Engineer: The target is a bacterial thioredoxin family protein: MPTPRIELLWWPGCPSHPRAKTMLAEALREHGLDPERIEARQVLTLEEARAEAFVGSPTIRISGVDIAPPDDPTPALTCRLYFDRDGRPGPLPDPRDLRDALDRAISTA

The starting binder is a nanobody: EVQLVESGGGLVQPGGSLTLSCAASGFTSSFYYDAWYRQAPGKKRELVAAIGLDGTAKYMDSVKGRFTISRDNAKNSVYLQMNSLRAEDTAVYYCARIDFGPPFYISWGQGTLVTVSS

Predicted starting complex, target first:
Amino acid sequence: MPTPRIELLWWPGCPSHPRAKTMLAEALREHGLDPERIEARQVLTLEEARAEAFVGSPTIRISGVDIAPPDDPTPALTCRLYFDRDGRPGPLPDPRDLRDALDRAISTA
Amino acid sequence: EVQLVESGGGLVQPGGSLTLSCAASGFTSSFYYDAWYRQAPGKKRELVAAIGLDGTAKYMDSVKGRFTISRDNAKNSVYLQMNSLRAEDTAVYYCARIDFGPPFYISWGQGTLVTVSS
């Protein structure tokens, strides 16, 4: 069975990405997927951010779709502020949004 | 730990202006946003405006063109210029510093009341 494409885009000026990678790897293992399949890509310049439609670090895409689509799509070299399902702000997307995205991608494959 | 002290709230008539100020002191990491939030009675606290270290600003739709957030890095201070005030702008306004750390945390000021009434 084909596995979904797993992307982690990050900017090194933001400290959030190691925890984002750990969270993503854990969710993949829970779904029987190999964390080595994570396509991690640095975004270093505003030109690269525009080309990737990168709105901030970290960005996680499953099958090309942002697991927590941004309200403001403006490309930027910055940290993303996420809100969990309880409305609490944090440096990472809600793990439930990640799990739901993986469930959909596996169901569709 | 950062301490945030707001000032500049008060009573103003519709169409009037106020400037809110927020002075920060203490330790902050290398990357953070400053923001103004507000909370009206019976409503959830909502983001009004945010500004990054580079001066890039973002606003909620209902205040665009009326409010301006700015920062003076030398004074470690953030400001909210509020023009064309309306009754629905009545709220307690909070300064916040969102520090990406690690650890991640948000520091809040005590709040300053803005009342827009005839």

How does it sit?

Analyst: Every structure and binding change here is computed, not measured. Numbering runs sequentially along each chain, with no antibody scheme, and residues are the binder's unless marked as the target's.

CDR3 supplies a largely hydrophobic face. F100 rests against target P15, C79, R80, L81 and P91, while F104 covers target L81, P89, G90 and P91. Around them, I98 meets target L81, P102 meets target P15, and I106 meets target P89. In CDR1, F31 lies against target W11, T78 and C79, and Y33 hydrogen-bonds to target T78 and the backbone of target C79.

Engineer: Suppose we introduce F100→L, replacing the ring that spans target P15, C79, R80, L81 and P91. What happens to binding?

Analyst: Predicted binding decreases. Leucine keeps only target C79 and P91, and F31 slips off target T78. Leucine is hydrophobic too, but probably lacks the ring's reach and flat face. The starting sequence remains the working design.

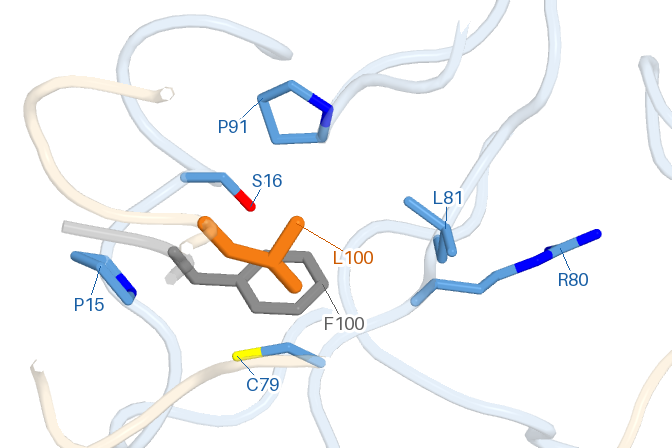
F100→L, with the old side chain gray, the new one orange, and target residues including P15, C79 and P91 blue. Only one of the repeated predictions is pictured each time, with dashes for its possible hydrogen bonds; the description keeps to bonds found in a majority of the models.

Engineer: F100→I/G101→V changes that ring and the adjacent glycine, which grazes target P15. Stronger or weaker?

Analyst: Much weaker in the prediction, with no reliable placement on the target. Two branched side chains may distort the loop while the ring's contacts are lost, but their effects can't be separated.

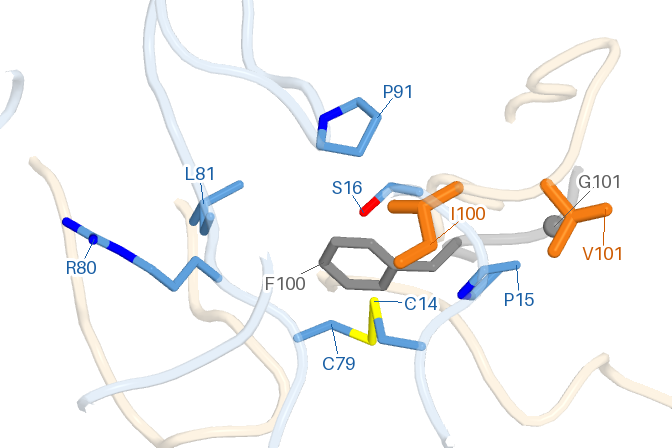
F100→I/G101→V near target P15, C79, R80 and L81.

Engineer: In CDR2, K58 just brushes target D72. Would swapping the working design for K58→H/F100→L improve binding?

Analyst: No, it's a large predicted setback, and the binding geometry is uncertain. It fares worse than F100→L alone, suggesting that histidine at 58 adds a cost, though the lysine's faint contact doesn't explain why.

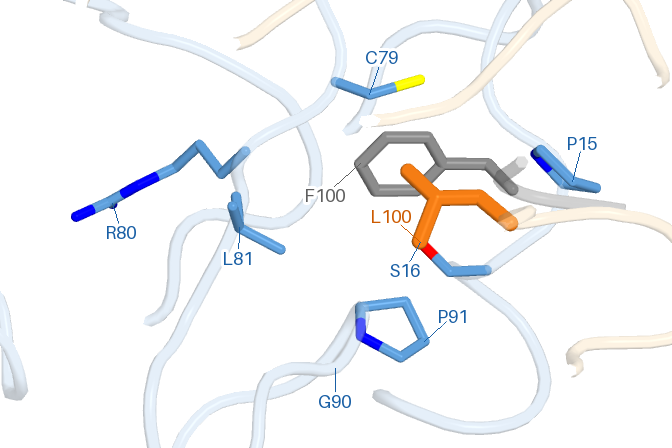
The F100→L mutation beside target P15, C79, L81 and P91.

Engineer: F31→S/F100→L also replaces the ring lying against target W11, T78 and C79. Does this mutant hold on any differently?

Analyst: Yes, it is expected to hold less well. S31 only skims target T78, and L100 touches just target L81. The binder shifts: Y37 bonds to the backbone of target G87 and I98 reaches target F83, but Y33 loses its bond to target C79, and D54 nears the like-charged target D72. Removing both rings probably loosens the original seating.

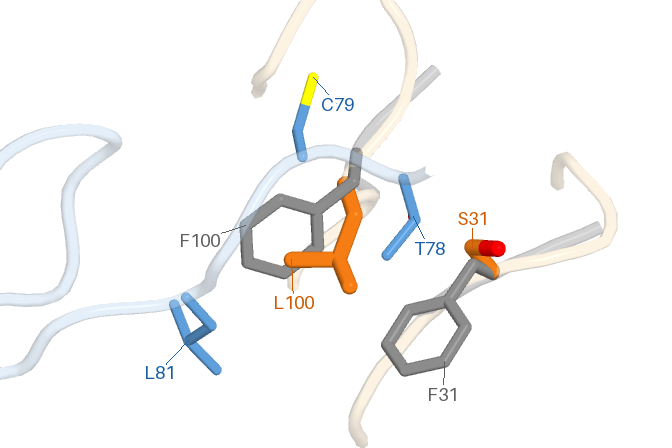
F31→S/F100→L with target T78, C79 and L81, the old binder overlaid on the new pose.

Engineer: What happens with F100→D alone, putting an acid where the ring meets target R80 and its neighbors?

Analyst: Computed binding falls sharply, and no dependable pose emerges. Aspartate could in principle pair with arginine, but burying a short, charged side chain among prolines and leucine probably costs too much.

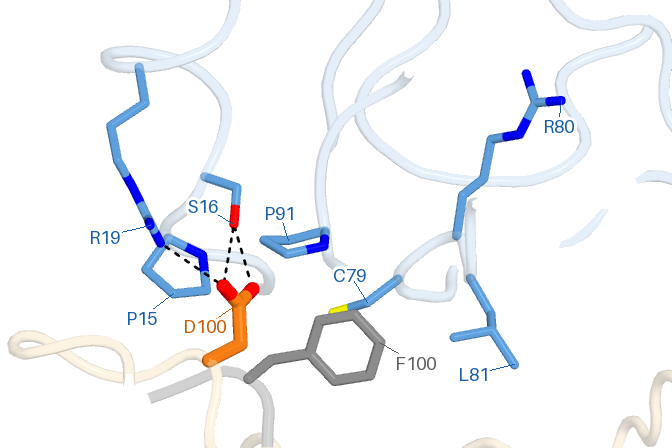
F100→D among target P15, R19, R80, L81 and P91.

Engineer: D54→G/P103→E alters a CDR2 residue and a CDR3 residue, neither in steady contact with the target. Stronger or weaker?

Analyst: Neither; predicted binding is about equal. The new residues don't engage the target either, which may explain the tolerance. F31 loses target T78 and P102 loses target P15, with no evident net cost. The working design is unchanged.

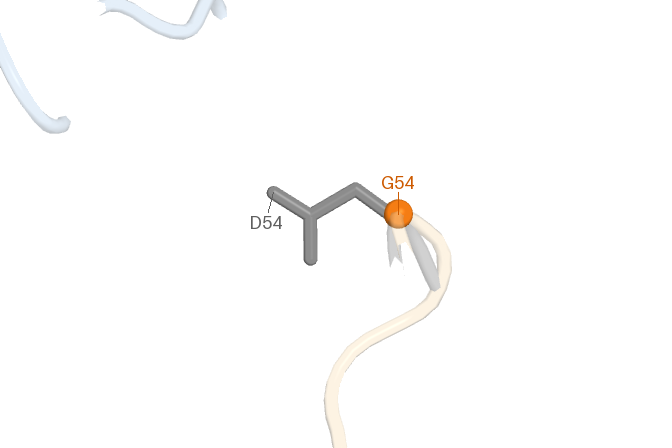
D54→G, with the old binder overlaid on the new pose and no target residue near enough to draw.

Engineer: G101 grazes target P15, and F104 covers target L81 and P89 through P91. Would G101→F/F104→M be an improvement?

Analyst: No, the model gives a large setback and can't place the binder with confidence. A ring at 101 may crowd the loop, or flexible methionine may be a poor substitute for the flat ring at 104.

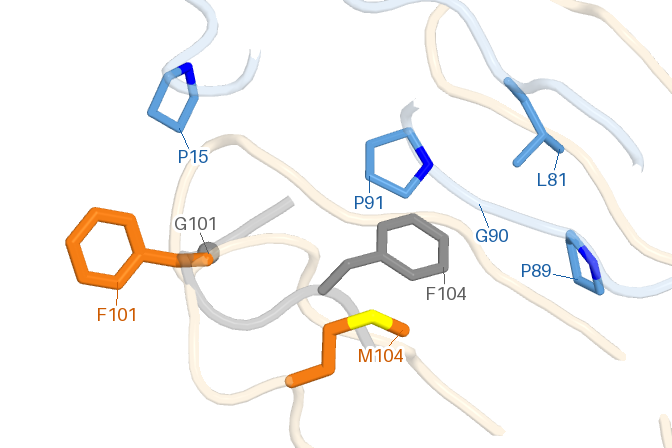
G101→F/F104→M near target P15, L81, P89 and P91.

Engineer: F100→K/F104→S replaces both rings that share target L81 and P91. Does the grip change?

Analyst: Yes, the predicted grip is far weaker, with no trustworthy pose. Polar side chains probably leave this hydrophobic patch poorly covered, and lysine may also be repelled by target R80.

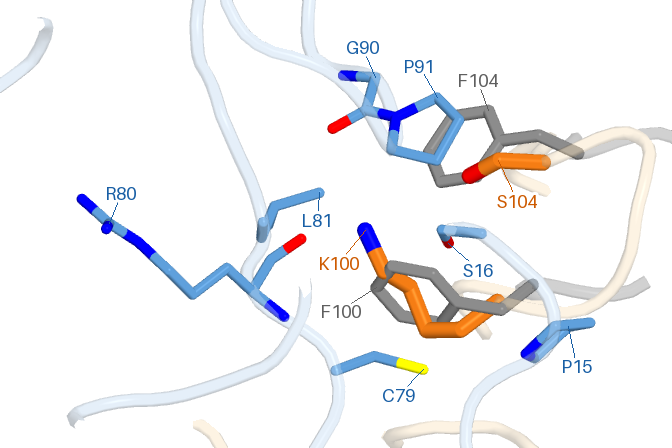
F100→K/F104→S overlaid on the earlier design's pose, with target P15, R80, L81 and P91.

Engineer: T56 in CDR2 has no lasting target contact. What does T56→S/F100→L do to binding?

Analyst: Modelled binding decreases. L100 retains only target C79, although K58 picks up target F83. The result resembles F100→L alone, so the missing ring is the likely cause.

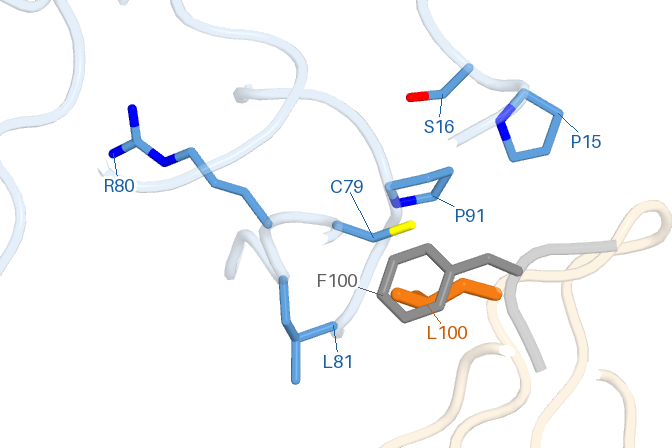
The F100→L mutation with target P15, C79, R80 and L81.

Engineer: Y33→A/F100→Y removes the side chain bonding to target T78 and C79, and adds a hydroxyl to the ring at 100. Stronger or weaker?

Analyst: Weaker, by prediction. The binder shifts, A33 makes no steady contact, and F31 trades target T78 for target G13. Y100 keeps target P15, C79 and R80 and bonds to the backbone of target C79, but loses target L81 and P91. Either mutation could be responsible.

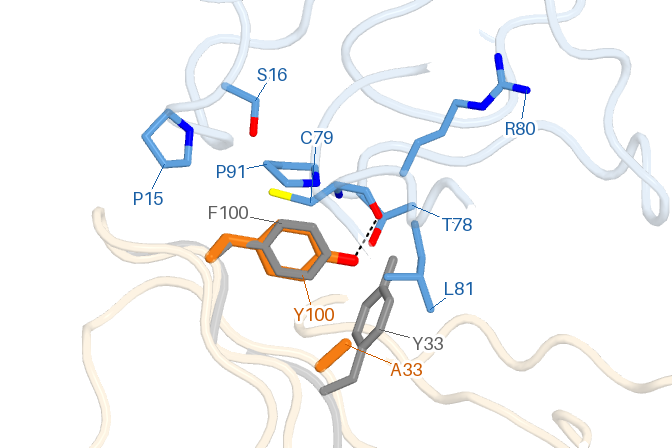
Y33→A/F100→Y near target P15, T78, C79 and R80.

Engineer: Would F31→I/F100→L improve on the working design? Both sites stay hydrophobic, including the one facing target W11, T78 and C79.

Analyst: No, it's a computed setback. I31 keeps target W11 and C79, and Y37 gains a bond to the backbone of target G87, but L100 touches only target C79. Since F100→L is unfavorable alone, this says little about isoleucine at 31.

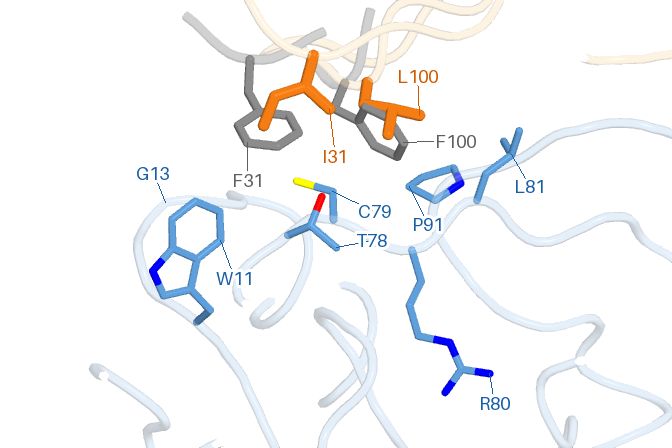
F31→I/F100→L beside target W11, T78, C79 and L81.

Engineer: F100→M/F104→Y puts methionine and tyrosine where the rings meet target L81 and P91. Does the binder hold on differently?

Analyst: Yes, it is predicted to hold far less well, and its placement is unresolved. Methionine may lack the necessary shape, or the tyrosine hydroxyl may be awkward to bury. Even mild substitutions can be costly together.

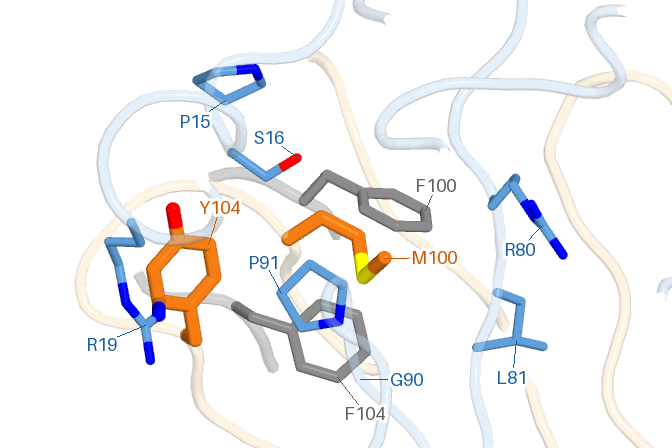
F100→M/F104→Y near target P15, R80, L81 and P91.

Engineer: G52 in CDR2 makes no steady contact. What happens if we introduce G52→A?

Analyst: Predicted binding increases. The new methyl group only brushes target T78, which hardly explains the gain. Alanine may also steady the loop by restricting its backbone. G52→A joins the working design.

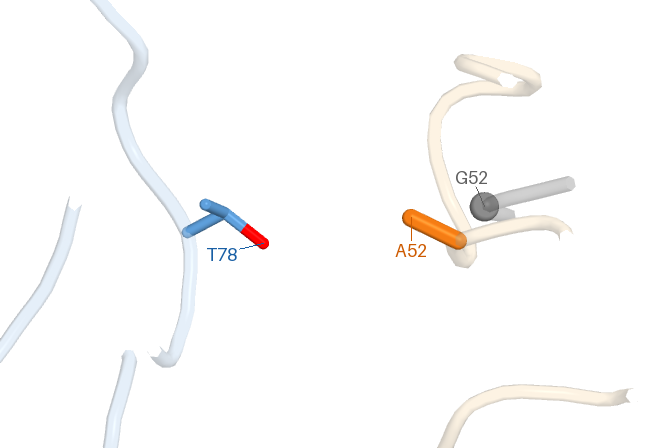
G52→A beside target T78.

Engineer: On that background, D54→S/A57→T changes two more CDR2 residues without steady contacts. Stronger or weaker?

Analyst: Stronger, the model predicts. S54 hydrogen-bonds to target T78, while T57 stays out of steady contact. Y33 now leans on target L81, and K58 on target F83. The new bond or the loss of a negative charge may help, but neither mutation is isolated. Both are carried forward.

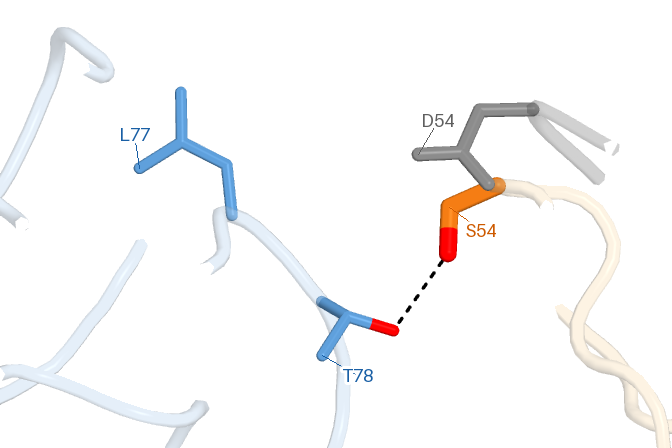
The D54→S mutation beside target L77 and T78.

Engineer: Would S54→R/F100→I be an improvement? It replaces that serine bonded to target T78, plus the ring spanning target P15 and P91.

Analyst: No, a predicted setback. In a shifted pose, R54 forms a salt bridge with target D72 and touches target T74, while I100 keeps only target C79 and L81. Y37 bonds to the backbone of target G87, A50 meets target F83, and T56 meets target D71. However, F31 leaves target W11 and C79, and Y33 loses its bond to target C79. The new contacts apparently don't repay those losses.

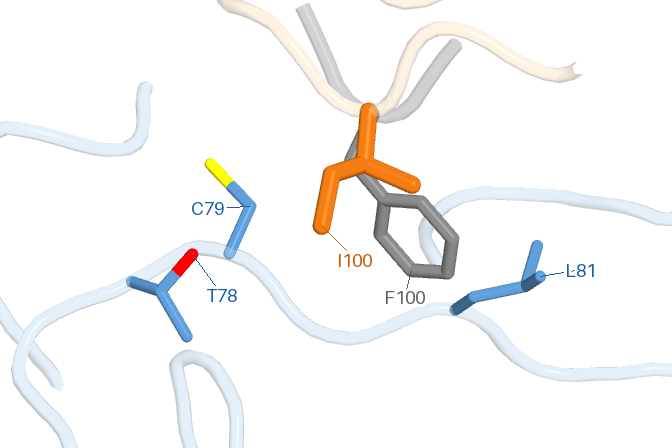
The F100→I mutation with target T78, C79 and L81, the old binder overlaid on the new pose.

Engineer: In the working design, K58 now forms a salt bridge with target D71 and rests on target F83. Does K58→Y/F100→E change the hold?

Analyst: Yes, the computed hold is far weaker, with no credible pose. Tyrosine can't make that salt bridge, and glutamate probably suits the hydrophobic site as poorly as aspartate does.

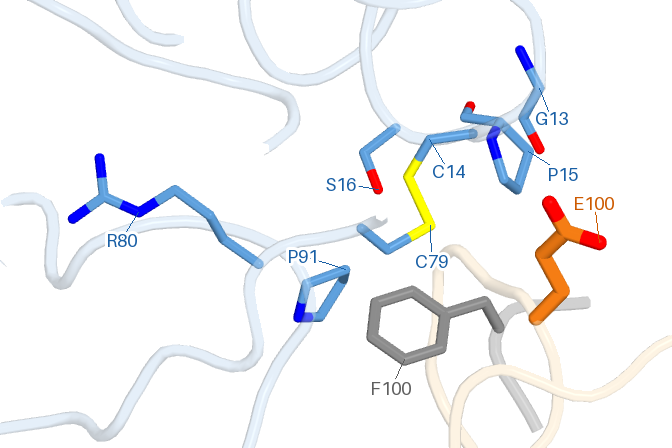
The F100→E mutation overlaid on the earlier design's pose, near target P15, C79, R80 and P91.

Engineer: F31 lies against target W11, T78 and C79, while Y33 now bonds to the backbone of target C79 and touches target L81. What happens with F31→V/Y33→W?

Analyst: Binding is predicted to increase. W33 keeps both interactions, while V31 retains only target C79 and S54 loses its bond to target T78. The contacts alone don't explain the gain. Tryptophan's broader ring may fit more snugly while still donating a hydrogen bond, perhaps with valine making room. Both mutations enter the working design.

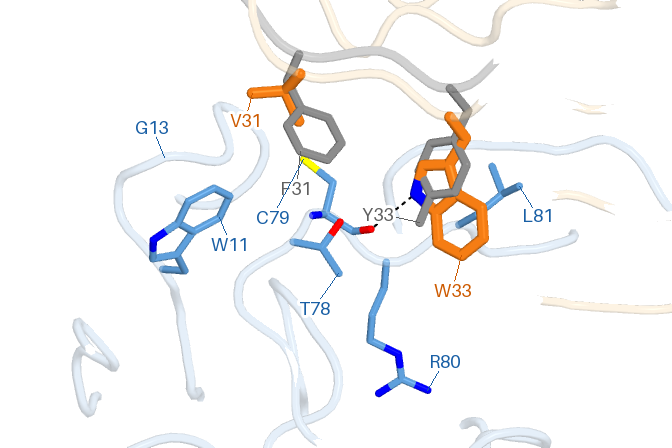
F31→V/Y33→W near target W11, T78, C79 and L81.

Engineer: A50 in CDR2 skims target L81, and F100 keeps its original contacts. Is A50→L/F100→Q stronger or weaker?

Analyst: Much weaker, as modelled. L50 settles against target L81 and F83, and I98 and I106 gain contact with target P89, but Q100 keeps only target C79. Replacing the ring with a polar amide probably outweighs the added packing, so neither mutation is kept.

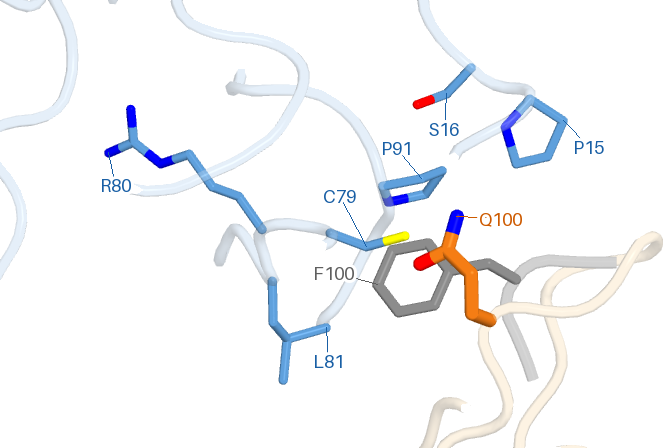
The F100→Q mutation among target P15, C79, R80, L81 and P91.

Engineer: Which design comes out best overall?

Analyst: The one carrying F31→V/Y33→W/G52→A/D54→S/A57→T. It is predicted to bind far better than the start, with a confidently modelled interface. Its sequence is: EVQLVESGGGLVQPGGSLTLSCAASGFTSSVYWDAWYRQAPGKKRELVAAIALSGTTKYMDSVKGRFTISRDNAKNSVYLQMNSLRAEDTAVYYCARIDFGPPFYISWGQGTLVTVSS

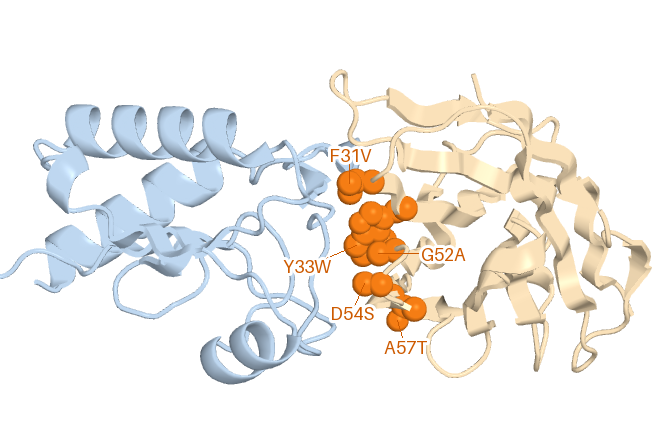
The whole final complex, with the target pale blue, the binder pale orange, and side chains that differ from the start as orange spheres.

Engineer: So what does this target want from a binder?

Analyst: The predictions favor aromatic cover over the patch formed by target P15, C79 through L81, and P89 through P91. F100 is central: every mutant replacing it fares worse, including leucine and aspartate on their own. F104, I98 and P102 complete that face. Keeping F104 and G101 looks prudent, though they are only ever changed alongside other mutations.

At 33, the favored side chain is an aromatic hydrogen-bond donor that reaches the backbone of target C79 and lies on target L81. Tryptophan paired with valine at 31 does best. In CDR2, the predictions favor alanine at 52 and the small polar pair S54 and T57. K58 offers a positive charge to target D71 and joins framework L47 against target F83.

They argue against charged, polar or smaller aliphatic side chains at 100, and against gaining peripheral contacts at the expense of the aromatic core.